Mutating a minibinder against FabR

The target was the HTH-type transcriptional repressor FabR from Clostridium.

Target sequence: MNKSNNKRYQITDEKIENALLTLLKDKDFNSIYVNDICKEAGIARTSFYSHYDDINDLILKIQKKYSNKIIDILLKNKLSPKDAYTKYFSYIKDHSSFYKAYFMSIDSKILAKTTYDSIFDLYSKPLNDDEIAKRKRKYHMIFIGNGIKSIACKWLFDGCIETPEEMTEILLQEYSYIFSNQNAENI

Starting binder sequence: GDDDEADELRNLALDTIDDALDALDDAEDAYDDGDIDEDELDDAKQDLLFAYLPAVIANMFATDDQKDGINDAIDEFFDRLEERRR

Predicted starting complex, target first:
């Protein structure tokens, strides 16, 4: 794009993103269609599709902007696990309408991705001990990530009754119980 | 580019992990010297056990193109833990 088109392209992106965020304050994600976004943003459908493939693509691009900001905070500030969890829940609560939509969107994508990974893993060579350890680590990371996501999702849809600090304490107690029986003594 | 971003995220995640490993080394030396007790050493071991969690949480915000670098750092953390056990 030339510089003039890039500036108009960015203005249109902001209109589309703000339209989605505005609609999410009043509507469930499943009730929002591209036409609704275009009407709220004051644009034609062709303009929406020149920027995004669909609403899920829009959500992922908004998430990229949010992730650029929060990942630096989480990694640059050398946060303790407690502070990192508290930052996670605080950030999700501060953007709750968006993260409700994001979690609904990624559930479908996670299912499709897991199916692909499972099919390709079935064609794998027989596993050796190092490969078994790597697969156990992968399952562990899936368990941790999906556990945190599922709890955050329930908390969001229940209206964030607990504070981010309370949610952090709940998760740290669960992880401390799981990990302190065996692995801490073996380090 | 995407490769540069993945490398930057890997290095950021590794830096948090390296600090936790260094802190455990320091705690082990202090315990061996008699400067801290076994409960203080166990606290440092527990801190290390959870040191990868900020990287896991960053990964949960990450888009697919950001995850590779953070996952590489988490894999490196567990590789270093396994080497310490042996």

All structures and effects on binding described here came from computational prediction, and none was measured in a laboratory.

In the first trial, binder Ala62 to Arg, in a loop, decreased predicted affinity. Neither version could be placed reliably on the target, so contacts offered no explanation. The starting design remained the template, meaning the best design so far, on which each trial was built.

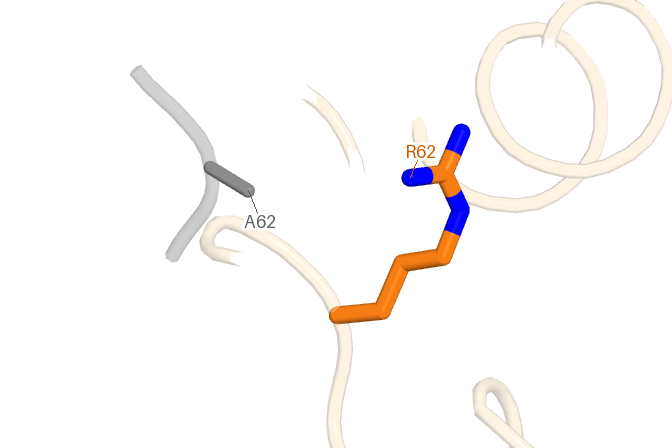
Ala62 to Arg, with the old binder laid onto the new pose, the old side chain gray and the new orange; target residues, blue elsewhere, are too distant to draw. Each close-up shows one of several predicted models, with close polar atoms joined by dashes; some don't hold up in repeat predictions, and the text doesn't count them.

With Leu53 to Met, in helix 2, the binder was predicted to bind better and became the template. It now had a credible position on FabR, with Met53 against target Pro81 and Tyr85. Methionine's flexible, unbranched chain may have fitted this hydrophobic surface more easily than leucine.

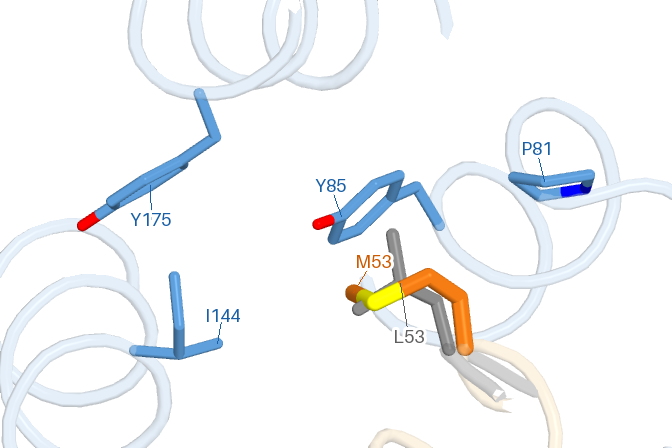
Leu53 to Met, with target Pro81, Tyr85, Ile144 and Tyr175.

Gln66 to Arg, in the binder's helix 3, was predicted to be damaging and was dropped. Gln66 had rested against target Lys64 and hydrogen-bonded to Ser67 and Asn68, whereas the mutant's placement was uncertain. Arginine probably matched those polar partners poorly and brought positive charge near the lysine.

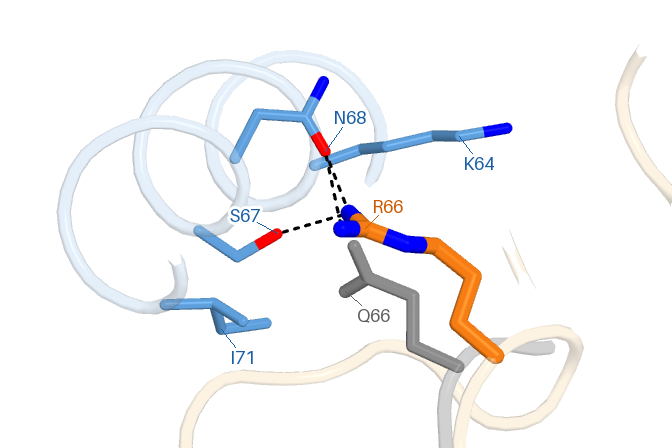
Gln66 to Arg, with target Lys64, Ser67, Asn68 and Ile71.

Binder Gln46 to Arg, in helix 2, left predicted affinity about the same, and the template stood. Neither residue engaged the target consistently, which may explain the indifference. Elsewhere, binder Thr16 exchanged its packing against target Leu75 for a hydrogen bond to that residue's backbone.

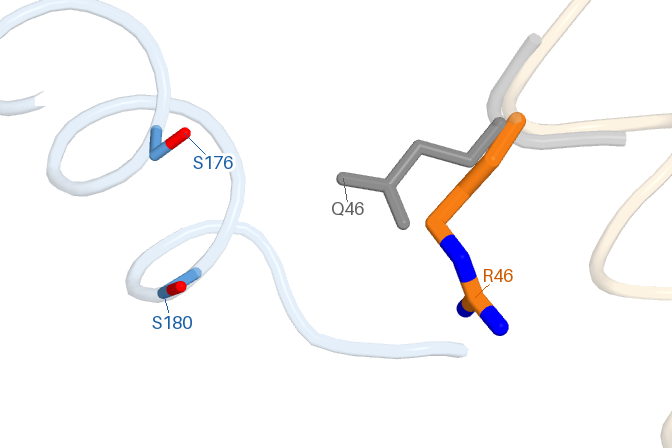
Gln46 to Arg, with target Ser176 and Ser180.

After Phe78 to Asn, in helix 3, the design was far less likely to bind, by the model, and was discarded. Binder Phe78 had lain against target Arg137, and without it no dependable arrangement emerged. A small polar amide presumably could not replace the broad surface that a ring offers to arginine.

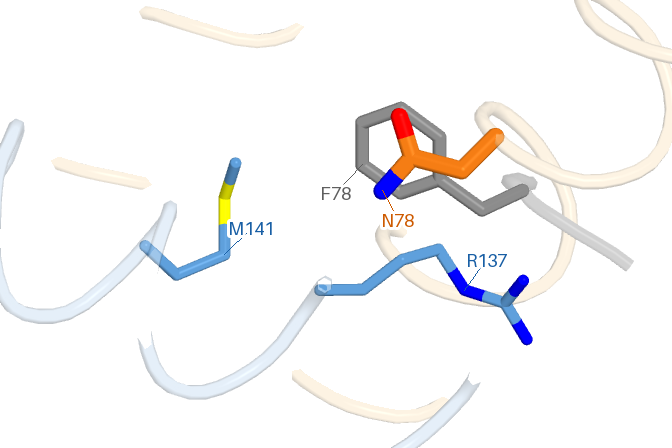
Phe78 to Asn, with target Arg137 and Met141.

The next trial combined binder Pro54 to Leu, in helix 2, with Asn71 to Phe, in helix 3, and predicted affinity decreased. Pro54 had touched target Ala84, while Asn71 had no lasting partner. The mutant complex was too uncertain to assign blame, and neither mutation was kept.

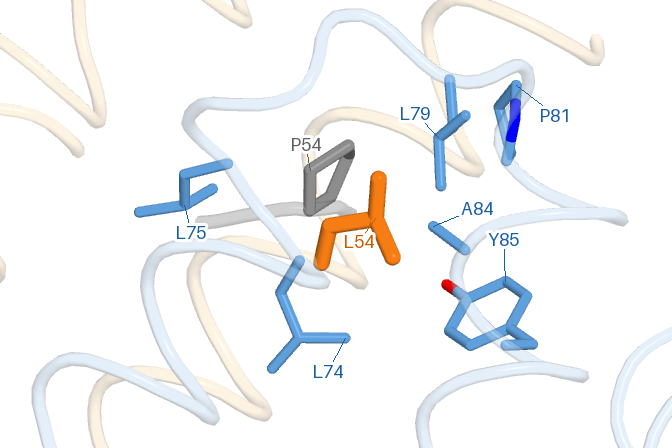
Pro54 to Leu, with target Leu74, Pro81, Ala84 and Tyr85.

A binder carrying Lys45 to Ile and Gln46 to Ser, both in helix 2, was predicted to bind worse and was set aside. Lys45 had leaned on target Ile187, and Gln46 had no regular contact. The mutant could not be positioned with confidence, leaving the cause unresolved.

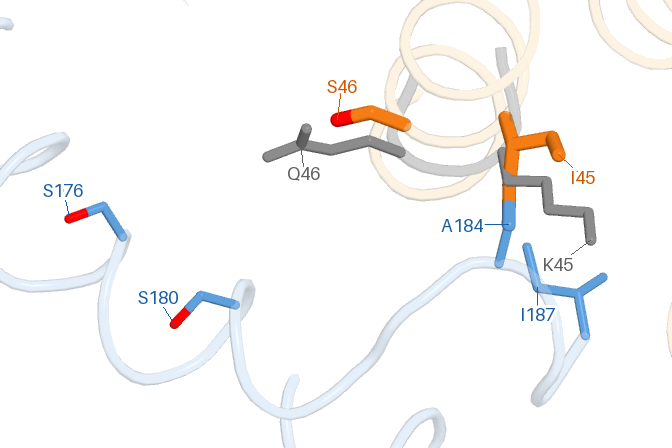
Lys45 to Ile and Gln46 to Ser, with target Ser176, Ser180, Ala184 and Ile187.

Binder Leu12 to Ala, in helix 1, together with Pro54 to Leu increased predicted affinity, and both entered the template. Ala12 only grazed target Leu75 and Lys76, where leucine had packed. Leu54 kept the contact with target Ala84, added Pro81 and Tyr85, and hydrogen-bonded to Tyr85 through its own backbone. Binder Glu8 gained a salt bridge to target Lys76, and several hydrophobic contacts shifted. Leucine offers more nonpolar surface than proline and restores a backbone NH, which may have helped. Yet it had also appeared in an unfavorable pair, so the accompanying mutation seemed to matter.

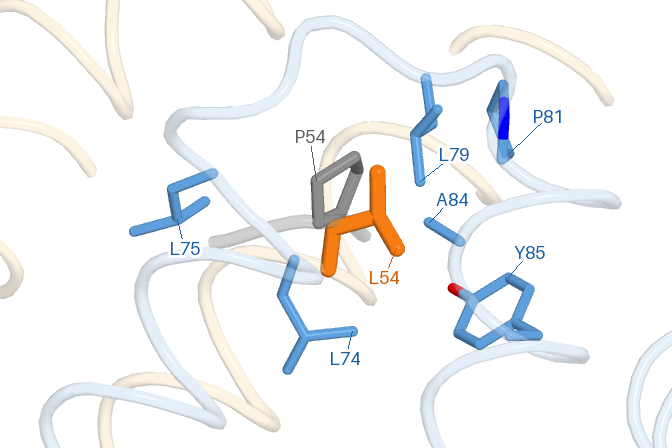
Pro54 to Leu, with target Leu74, Pro81, Ala84 and Tyr85.

Thr16 to Val, in the binder's helix 1, was predicted to be advantageous and was carried forward. Threonine had only brushed target Leu75, whereas valine settled against it. Replacing a hydroxyl with a methyl likely suited this nonpolar neighbor. Binder Met53 also reached target Leu171, while binder Gln66 lost contact with target Ile71.

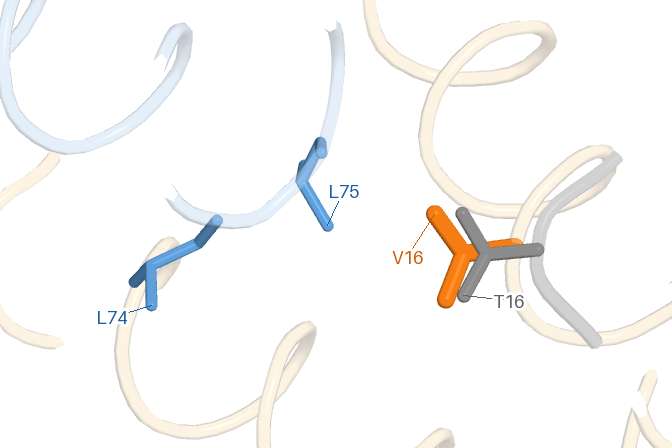
Thr16 to Val, with target Leu74 and Leu75.

With binder Gln46 to Thr and Gln66 to Ser, predicted affinity decreased sharply, so the template stayed. Position 46 still only skimmed target Ser176, but Ser66 lost glutamine's contacts with target Lys64, Ser67 and Asn68. Serine was probably too short to reach them. Although this trial did not isolate position 66, the earlier arginine result also suggested a preference for glutamine.

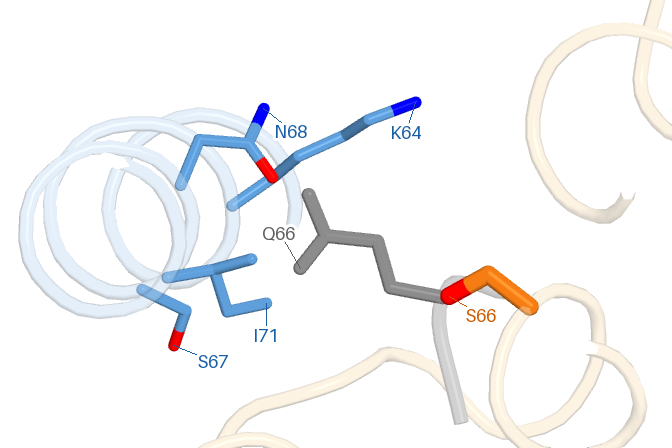
Gln66 to Ser, with target Lys64, Ser67, Asn68 and Ile71.

Leu54 to Met plus Asp75 to Glu, in helices 2 and 3, made the binder more likely to bind, by the model, giving a new template. Met54 preserved leucine's contacts with target Leu74, Pro81, Ala84 and Tyr85. Glu75 formed a salt bridge with target Arg137, which aspartate had scarcely reached. The backbone of binder Phe78 also gained a hydrogen bond to that arginine, and binder Ala13 and Ile70 met target Leu75. Glutamate's extra length was a plausible cause, though the mutations were not tested separately.

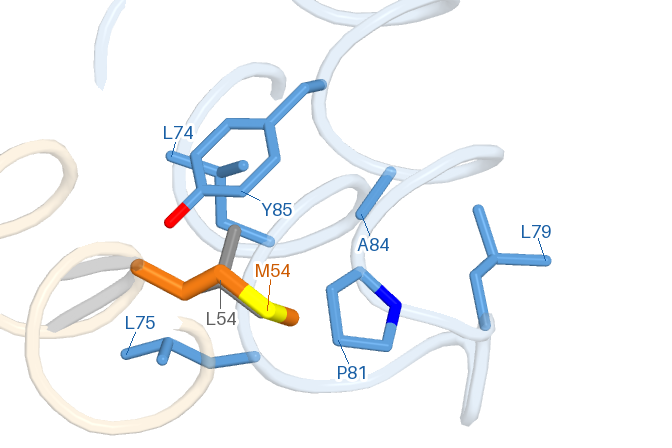
Leu54 to Met, with target Leu74, Pro81, Ala84 and Tyr85.

Pairing binder Met54 to Leu with Asn71 to Phe was predicted to be highly damaging, and neither was adopted. Leu54 lost touch with target Leu74. Phe71 reached target Met141, unlike the unengaged asparagine, but target Arg137 lost its hydrogen bond with binder Phe78 and its salt bridge with binder Asp79. Since leucine had served in earlier templates and both pairs containing Phe71 fared poorly, the bulky ring may have disturbed the seating of helix 3.

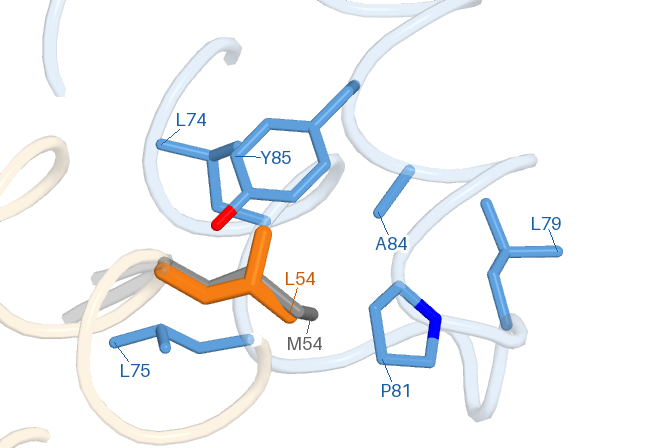
Met54 to Leu, with target Leu74, Pro81, Ala84 and Tyr85.

With Phe50 to Leu, in helix 2, the binder was predicted to bind worse, so phenylalanine stayed. Leucine retained the contacts with target Pro81 and Leu172 and the backbone hydrogen bond to Tyr85, and even packed against that tyrosine. Local contacts thus did not explain the decrease, although binder Phe78 lost its hydrogen bond to target Arg137.

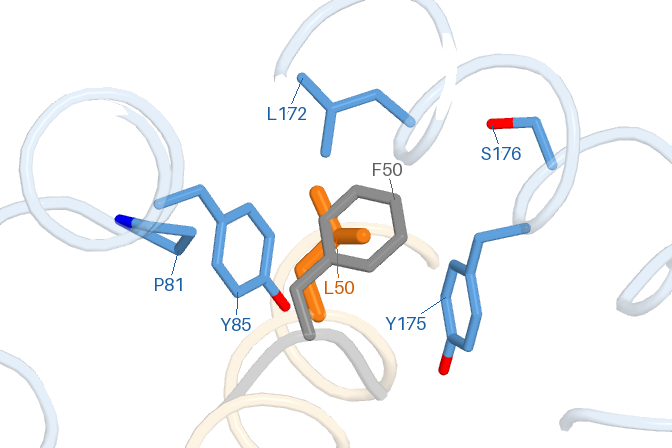
Phe50 to Leu, with target Pro81, Tyr85, Leu172 and Tyr175.

Binder Thr63 to Ile, in a loop, was predicted to be tolerated, with no clear gain, and was not kept. Both residues lay against target Gln63 and Lys64, suggesting that the hydroxyl was dispensable. The hydrogen bond from binder Phe78 to target Arg137 disappeared here too, so its loss was not necessarily costly.

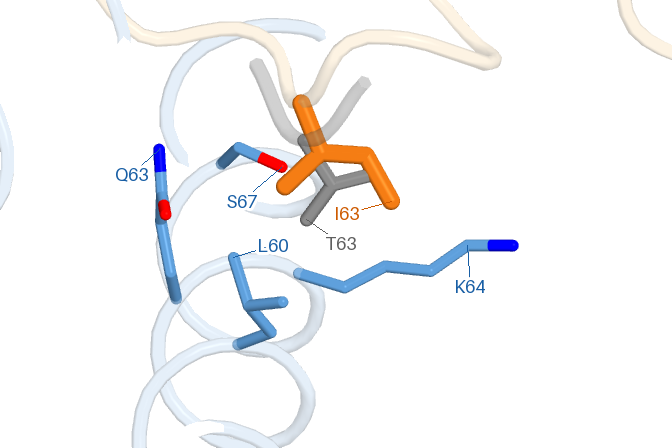
Thr63 to Ile, with target Leu60, Gln63, Lys64 and Ser67.

Combining binder Phe50 to Tyr with Thr63 to Ile left predicted affinity essentially unchanged, and the template was retained. Both positions kept their target partners. Because Ile63 alone had been neutral, tyrosine appeared an adequate substitute where leucine had not, suggesting that position 50 favored an aromatic ring.

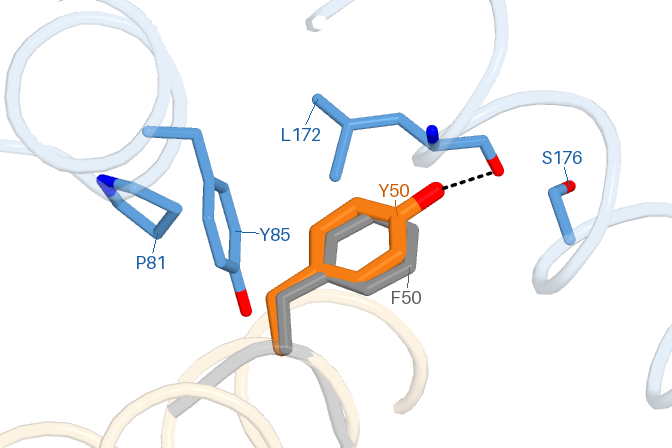
Phe50 to Tyr, with target Pro81, Tyr85, Leu172 and Ser176.

The best design overall carried Leu12 to Ala, Thr16 to Val, Leu53 to Met, Pro54 to Met and Asp75 to Glu. It was predicted to bind far better than the start, with a confidently modelled interface.

Final binder sequence: GDDDEADELRNAALDVIDDALDALDDAEDAYDDGDIDEDELDDAKQDLLFAYMMAVIANMFATDDQKDGINDAIEEFFDRLEERRR

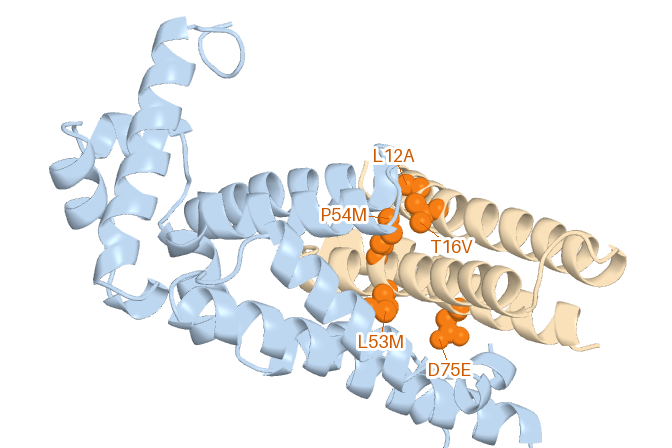
The final complex, with the target pale blue, the binder pale orange and side chains that differ from the start as orange spheres.

Against FabR, the predictions favored a hydrophobic face on binder helix 2. This included an aromatic residue at 50 against target Pro81 and Leu172, methionine at 53 against target Ile148, Leu171 and Tyr175, and a sizeable nonpolar residue such as methionine at 54 beside target Tyr85. Binder Ile57 and Phe61 also nestled among target aromatics, but were never varied. On helix 1, nonpolar valine at 16 suited target Leu75.

On helix 3, the predictions favored polar side chains with sufficient reach: glutamine at 66 for target Ser67 and Asn68, and probably glutamate at 75, which joined binder Phe78, Asp79 and Glu82 around target Arg137. They argued against arginine at binder positions 62 or 66, leucine at 50 and especially asparagine at 78. Serine at 66, phenylalanine at 71 and the combination of Ile45 with Ser46 also looked worth avoiding, though that evidence came only from paired mutations.